# Reviewing a nanobody against a Bacteroidota WYL domain-containing protein

The starting design is a 119-residue nanobody modelled against a WYL domain-containing protein from Bacteroidota, possibly just one domain of it.

Starting design: QVQLQESGGGLVQAGGSLRLSCAASGSTSSIDAVGWYRQAPGKLRELVAAILNSGEPLYADSVKGRFTISRDNAKNTVYLQMNSLKAEDTAVYYCNASYDDGGIDIQYWGQGTQVTVSS

Target: MPFNKEASIRYMIIDSCLTDRYKPFPSIFDLMEKCEVRLGKQFSVSTIQKDIKAMKEDEELGYMAPIRYSRSEDGYYYADENYTIKKVPLNSDEIESLEFAAGIL

Structure prediction before any mutation:
């Protein structure tokens, strides 16, 4: 049974926003909108905030993503411009979620 | 399990001010964020402002500098002070309370209050 597949898909969508060179520095509002458009349902600010925190800090996920917030640009970015969660080793459930998210994106 | 009651909407002239209130009751201890969404006719409902359990406020770019969100924890009430109102602020404003329970997005909505800004 896949664990929290929807959250894993949201992580991929957030990653796609953080790596998008056309629209750098997405705000929390931009991330919420992209998740809604891609998944067809609205997500609360609470959920997106926890996703960002999980991507940064959740040792079981293992991303330990270098997500920072820029006060001058009013948005999030990866401190390492070449970073993506796609480079992090994944278990079988995460691999399935990555393949699904790639089909949406 | 959480009930939200909005008040404070109405008709106001451009440049004017309104203060919206959202009183929460029920099982409120788990709530992570309270905020205001708005929906104009023919448009998607959009987040306007939110206040996190930490006290950190968040604002949409379209309202920064004009709207202020605040919380009175003793009254379980969240306020949206709306200043320098413009015609484009005309919408139904909905209070939203949310928390994420183990990856499940839990949200509660008020019934909405109409704000109409005339010129």
């Amino acid at each position: 049974m896949p664990f929290n597949k929807e959250a894993s898909i949201r992580y991929m969508i957030i990653d796609s926003c953080l790596t998008d060179r056309y629209k750098p520095f997405p705000s929390i509002f931009d991330l919420m909108e992209k998740c809604e458009v891609r998944l067809g349902k609205q997500f609360s600010v609470s959920t997106i905030q926890k996703d960002i925190k999980a991507m940064k800090e959740d040792e079981e996920l293992g991303y330990m993503a270098p997500i920072r917030y820029s006060r001058s640009e009013d948005g999030y970015y990866y401190a390492d411009e070449n970073y993506t969660i796609k480079k992090v080793p994944l278990n079988s459930d995460e691999i399935e979620s990555l393949e699904f998210a790639a089909g949406i994106l | 399990q959480v009930q939200l009651q909005e008040s404070g909407g109405g008709l106001v002239q451009a440049g004017g001010s309104l203060r919206l209130s959202c009183a929460a009751s029920g099982s409120t201890s788990s709530i992570d964020a309270v905020g205001w969404y708005r929906q104009a006719p023919g448009k998607l409902r959009e987040l306007v402002a939110a206040i996190l359990n930490s006290g950190e406020p968040l604002y949409a770019d379209s309202v920064k500098g004009r709207f202020t969100i605040s919380r009175d924890n003793a009254k379980n009430t969240v306020y949206l002070q709306m200043n320098s109102l413009k015609a484009e602020d005309t919408a139904v404003y909905y209070c939203n309370a949310s928390y994420d329970d183990g990856g499940i997005d839990i949200q509660y909505w008020g019934q909405g209050t109409q704000v109409t800004v005339s010129s």

Numbering is sequential along each chain and follows no antibody scheme. The structures are predicted, and every outcome is computed from them rather than measured.

The binder's CDR3 lies along a polar stretch of the target, from the loop at Gln42–Ser44 into the helix bearing Ser46, Thr47 and Lys50. Its CDR2 and framework cover the target's helical Phe29 and Met32, while framework Lys64 forms a salt bridge with the target's Asp74. Each variant is compared with its parent, the best design so far, and replacements are always in the binder.

## 1. Position 59 in CDR2

Histidine in place of Tyr59 is predicted to be neutral. Either ring only grazes the target's Phe29, so the interface seems to have little to gain or lose. The starting design remains the parent.

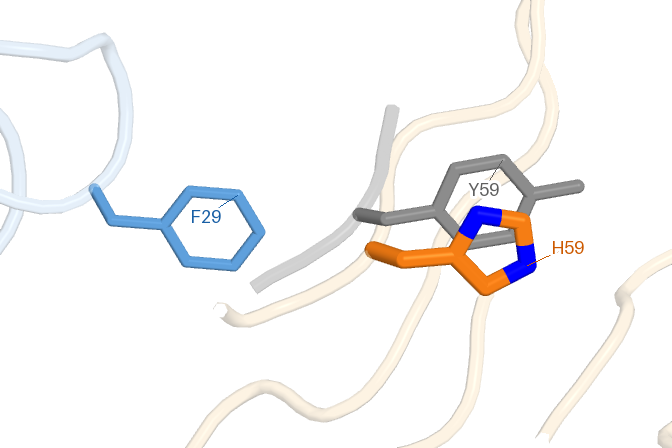
Histidine in place of Tyr59 near Phe29, with the old side chain gray, the new one orange and target residues blue. Each close-up shows one of several predicted models, with close polar atoms joined by dashes; a bond that most other predictions lack is treated as absent in the text.

## 2. Position 100 in CDR3

Tryptophan in place of Asp100 brings a large predicted loss. The aspartate hydrogen-bonds to the target's Thr47 and, through its backbone, to Lys50, resting against both. The variant has no reliable pose, but a bulky indole probably suits this polar site poorly. Asp100 stays.

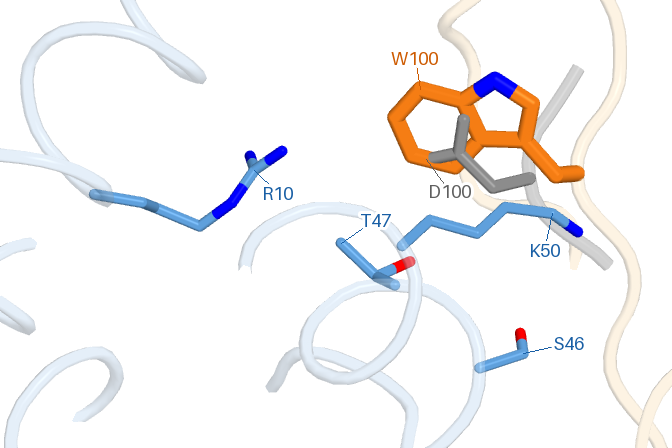
Tryptophan in place of Asp100, with the target's Arg10, Ser46, Thr47 and Lys50.

## 3. Position 100 in CDR3

With lysine in place of Asp100, the variant underperforms badly in silico and is dropped. It cannot be placed with confidence, though it would put a positive charge beside the target's Lys50. Both replacements here remove a short acidic side chain, which may be what the site needs.

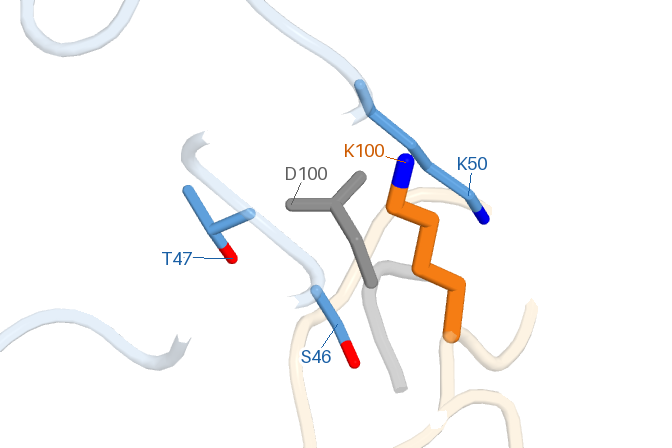
Lysine in place of Asp100, overlaid on the parent's pose, with the target's Ser46, Thr47 and Lys50.

## 4. Position 33 in CDR1

Leucine in place of Ala33 is predicted to destabilize the complex severely. The alanine only brushes the target's Val45 and Ser46, yet the larger residue yields no dependable pose. Slight contact need not mean spare room, and Ala33 is kept.

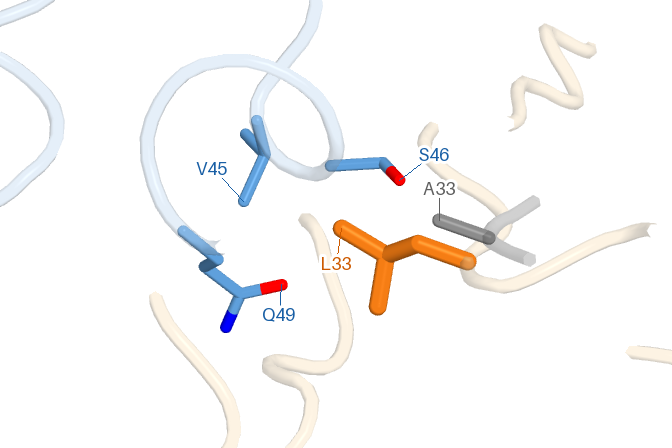
Leucine in place of Ala33, with the target's Val45, Ser46 and Gln49.

## 5. Position 33 in CDR1

Isoleucine in place of Ala33 is predicted to be deleterious, though less so than leucine. The pose is again uncertain. Both side chains add three carbons beside the target's Val45 and Ser46, which suggests crowding. The parent is unchanged.

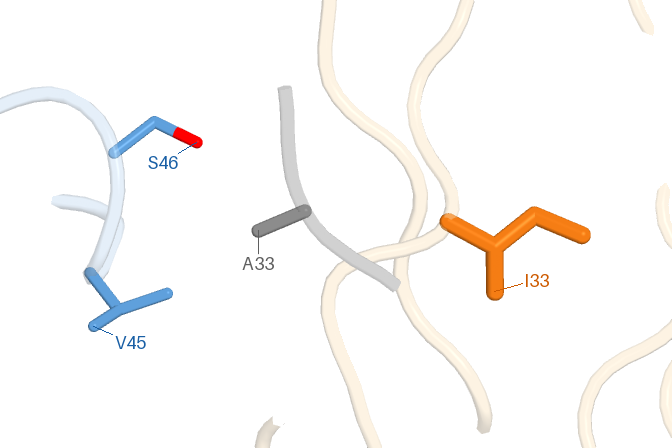
Isoleucine in place of Ala33, overlaid on the parent's pose, with the target's Val45 and Ser46.

## 6. Position 58 in CDR2

Phenylalanine in place of Leu58 is expected to reduce affinity, so leucine stays. It lies against the target's Phe29, and the variant offers no trustworthy contacts to compare. Since both residues are hydrophobic, size or shape is the likely difficulty.

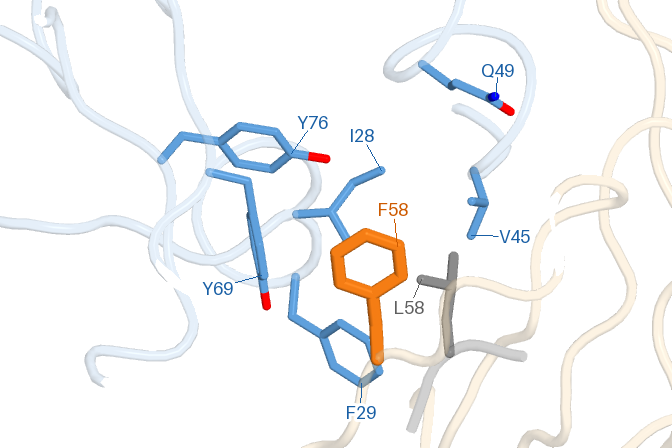
Phenylalanine in place of Leu58, with target residues including Ile28, Phe29, Val45 and Gln49.

## 7. Position 105 in CDR3

Proline in place of Asp105 gives a steep predicted loss and is discarded. The aspartate hydrogen-bonds to the target's Ser44 backbone and the Ser44 and Thr47 side chains, and also contacts Phe43. Proline's ring cannot supply those bonds, which may be why no convincing pose emerges.

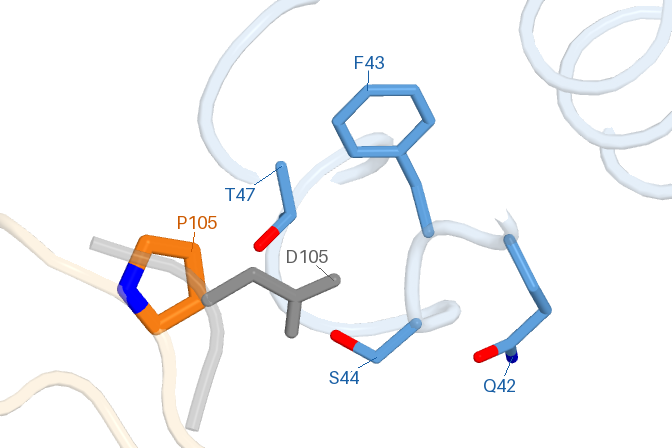
Proline in place of Asp105, overlaid on the parent's pose, with the target's Gln42, Phe43, Ser44 and Thr47.

## 8. Position 98 in CDR3

Asparagine in place of Ser98 is predicted to stabilize the complex. Serine hydrogen-bonds to the target's Ser46 through its own side chain and backbone. Asparagine bonds to both the side chain and backbone of Ser46 and also packs against Ser44. Its slightly longer reach plausibly fits the start of this helix better. This variant becomes the parent.

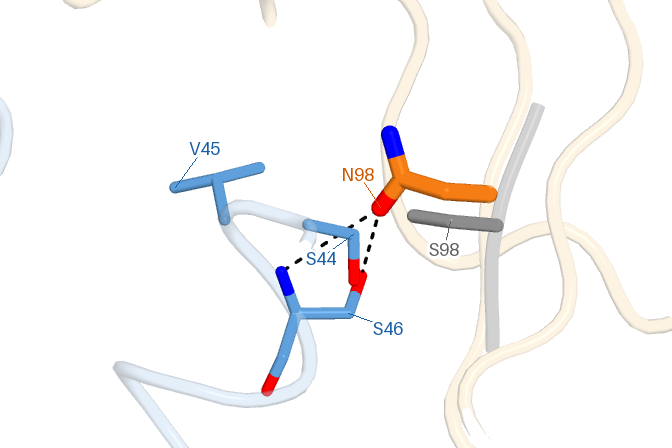
Asparagine in place of Ser98, with the target's Ser44, Val45 and Ser46.

## 9. Positions 98 and 99 in CDR3

Serine in place of Asn98, together with threonine in place of Tyr99, underperforms in silico. Restoring serine gives up the contact with the target's Ser44 and the bond to the Ser46 backbone. Position 99 stays peripheral, skimming Ser46 and now Lys50. The reversal could account for the result, leaving threonine's effect unresolved. Neither is kept.

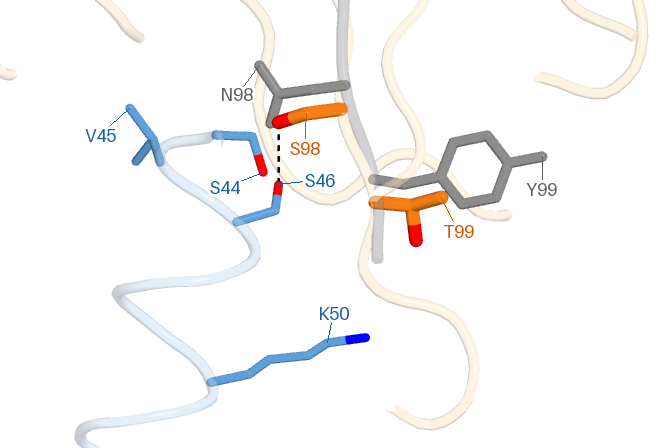
Serine in place of Asn98 and threonine in place of Tyr99, with the target's Ser44, Val45, Ser46 and Lys50.

## 10. Position 33 in CDR1

Leucine in place of Ala33, now alongside Asn98, is predicted to be strongly deleterious. Once more no reliable pose results. The space beside the target's Val45 and Ser46 appears tight in this parent too, so alanine remains.

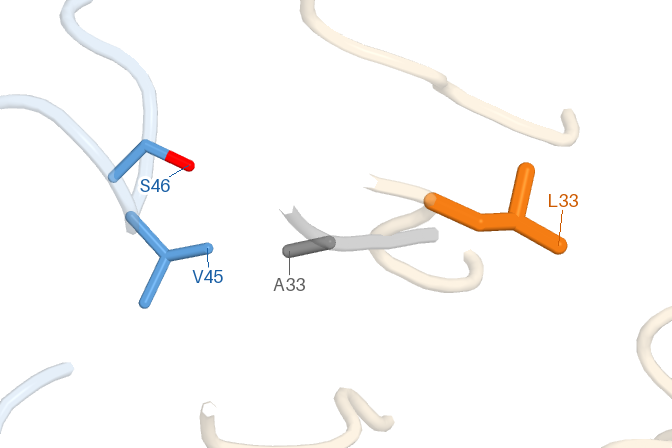
Leucine in place of Ala33, overlaid on the parent's pose, with the target's Val45 and Ser46.

## 11. Position 105 in CDR3

Histidine in place of Asp105 is expected to reduce affinity sharply and is set aside. Its pose is unresolved. Although histidine can form hydrogen bonds, its ring probably cannot match the compact carboxylate's several bonds to the target's Ser44 and Thr47.

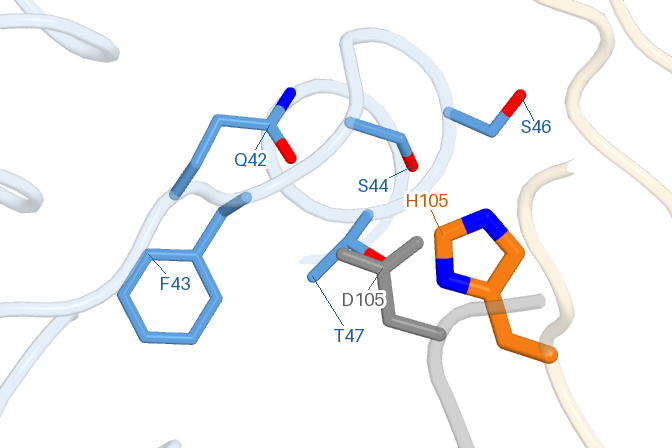
Histidine in place of Asp105, overlaid on the parent's pose, with target residues including Ser44 and Thr47.

## 12. Positions 98 and 107 in CDR3

Glutamine in place of Asn98 and threonine in place of Gln107 together produce a large predicted loss. In the parent, Asn98 bonds to the target's Ser46, Gln107 bonds to Gln42, and both flank Ser44. One side chain lengthens and the other shortens, but the pose is uncertain and their effects cannot be separated. The parent stands.

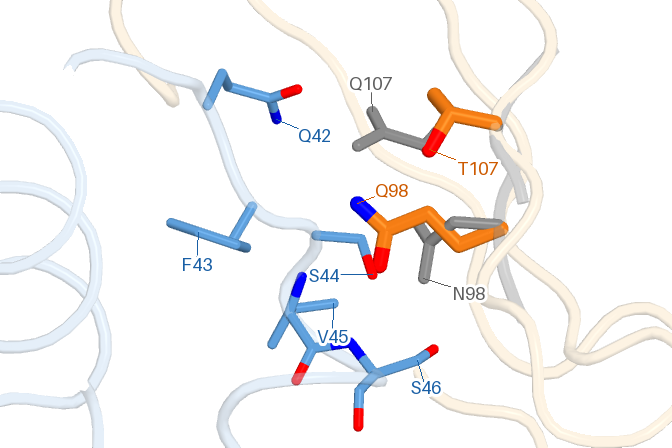
Glutamine in place of Asn98 and threonine in place of Gln107, overlaid on the parent's pose, with the target's Gln42 through Ser46.

## 13. Position 58 in CDR2

Isoleucine in place of Leu58 underperforms by a wide margin in silico. Leucine in this parent rests on the target's Ile28 and Phe29, while its isomer yields no dependable pose. Taken with phenylalanine, this suggests that leucine's particular shape matters, and it is retained.

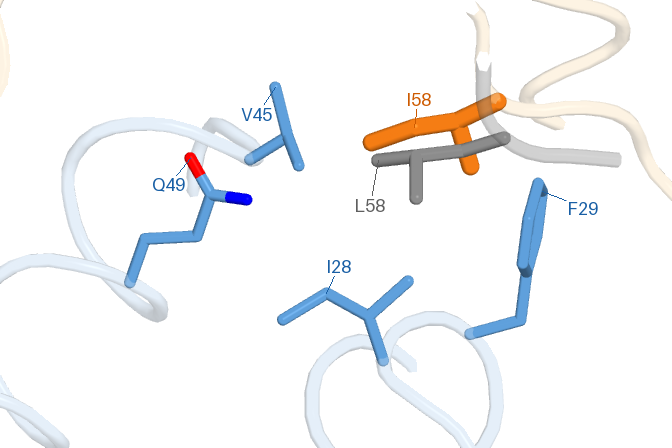
Isoleucine in place of Leu58, with the target's Ile28, Phe29, Val45 and Gln49.

## 14. Position 107 in CDR3

Glutamate in place of Gln107 is predicted to destabilize the complex greatly and is not kept. Glutamine hydrogen-bonds to the target's Gln42 and lies against Ser44. Glutamate has similar reach but adds charge and lacks the amide's donor. Either could matter, as the variant cannot be reliably placed.

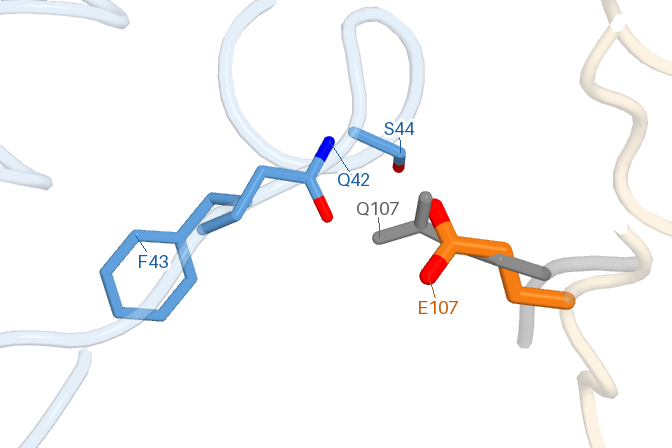
Glutamate in place of Gln107, overlaid on the parent's pose, with the target's Gln42, Phe43 and Ser44.

## 15. Position 59 in CDR2

Asparagine in place of Tyr59 outperforms the parent in silico. Like tyrosine and histidine before it, asparagine makes only glancing contact with the target's Phe29, so the contacts do not explain the difference. The new parent carries Asn59 and Asn98.

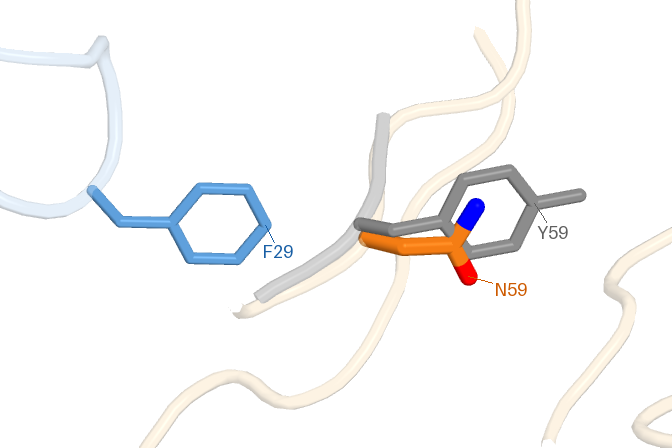
Asparagine in place of Tyr59, with the target's Phe29.

## 16. Position 105 in CDR3

Arginine in place of Asp105 leads to a heavy predicted loss, with no credible pose. The long, positive side chain displaces the acceptor that bonds to the target's Ser44 and Thr47. As with proline and histidine, losing that carboxylate is the likely cause. Asp105 stays.

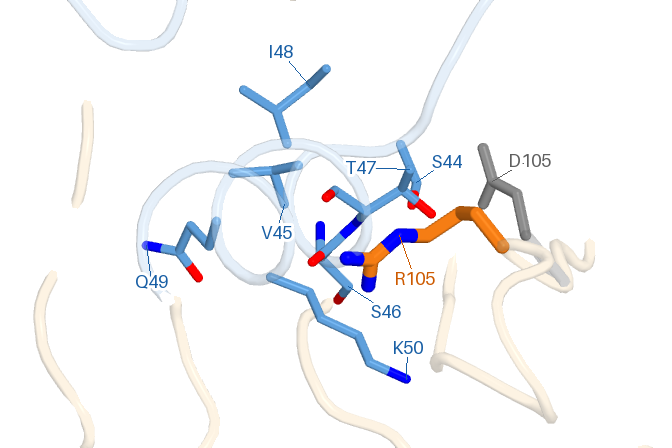
Arginine in place of Asp105, overlaid on the parent's pose, with the target's Ser44 through Lys50.

## 17. Position 52 in CDR2 and position 102 in CDR3

Tryptophan in place of Leu52, combined with arginine in place of Gly102, is expected to enhance affinity. Leucine packs only against the target's Gln49, whereas the indole spreads across Val45, Ser46 and Gln49. Arg102, like glycine, scarcely reaches Lys50. Broader coverage of the helix is a plausible explanation, but neither replacement is tested alone. Both are carried forward.

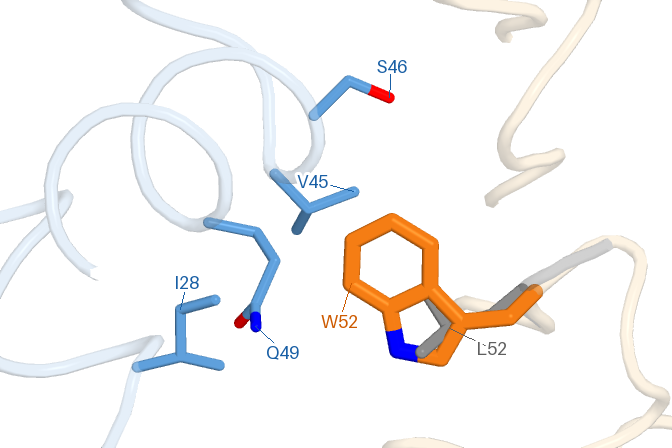
Tryptophan in place of Leu52, with the target's Ile28, Val45, Ser46 and Gln49.

## 18. Position 107 in CDR3

Serine in place of Gln107 is predicted to be highly deleterious and is rejected. No firm pose emerges, but serine is probably too short to bond to the target's Gln42 while covering Ser44. Together with glutamate, it points to a need for both length and a neutral amide.

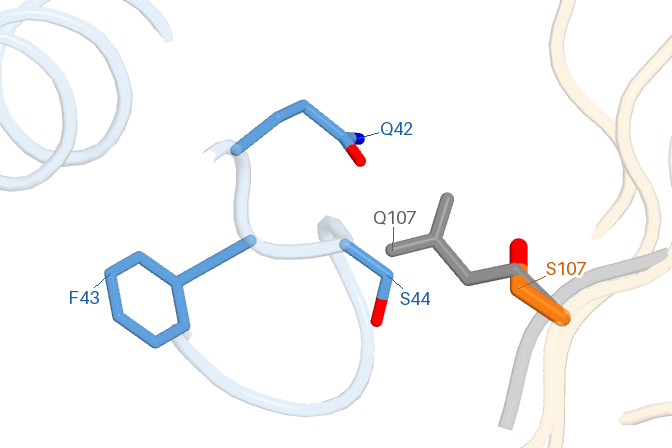
Serine in place of Gln107, overlaid on the parent's pose, with the target's Gln42, Phe43 and Ser44.

## The resulting design

The best design overall is variant 17, carrying Trp52, Asn59, Asn98 and Arg102. It shows a large predicted gain over the start, and its interface is modelled with confidence.

Final design: QVQLQESGGGLVQAGGSLRLSCAASGSTSSIDAVGWYRQAPGKLRELVAAIWNSGEPLNADSVKGRFTISRDNAKNTVYLQMNSLKAEDTAVYYCNANYDDRGIDIQYWGQGTQVTVSS

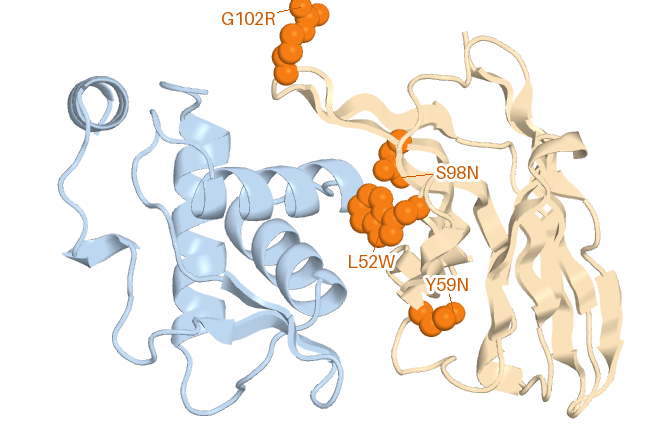
The final complex, with the target pale blue, the binder pale orange and side chains that differ from the start as orange spheres.

## What this target wants from a binder

The predictions favor closely fitted polar side chains along CDR3. Asp105 bonds to the target's Ser44 and Thr47, Asn98 to Ser46, and Gln107 to Gln42. Asp100 bonds to Thr47 and, in the final model, forms a salt bridge with Lys50.

Over the target's Ile28 and Phe29, they favor leucine at binder position 58. Trp52 covers Val45, Ser46 and Gln49, although its predicted benefit is known only alongside Arg102. Asn59 is favored for reasons the contacts leave open.

The framework contributes contacts that no variant tests. Tyr37 bonds to the target's Gln42, Leu47 covers Phe29 and Met32, and Ala60 meets Phe29. Lys64 pairs with the target's Asp74, which also has the binder's like-charged Asp61 nearby.

The predictions argue against enlarging Ala33, reshaping Leu58, shortening or charging Gln107, and trading Asp100 or Asp105 for bulky, positive or ring-shaped side chains.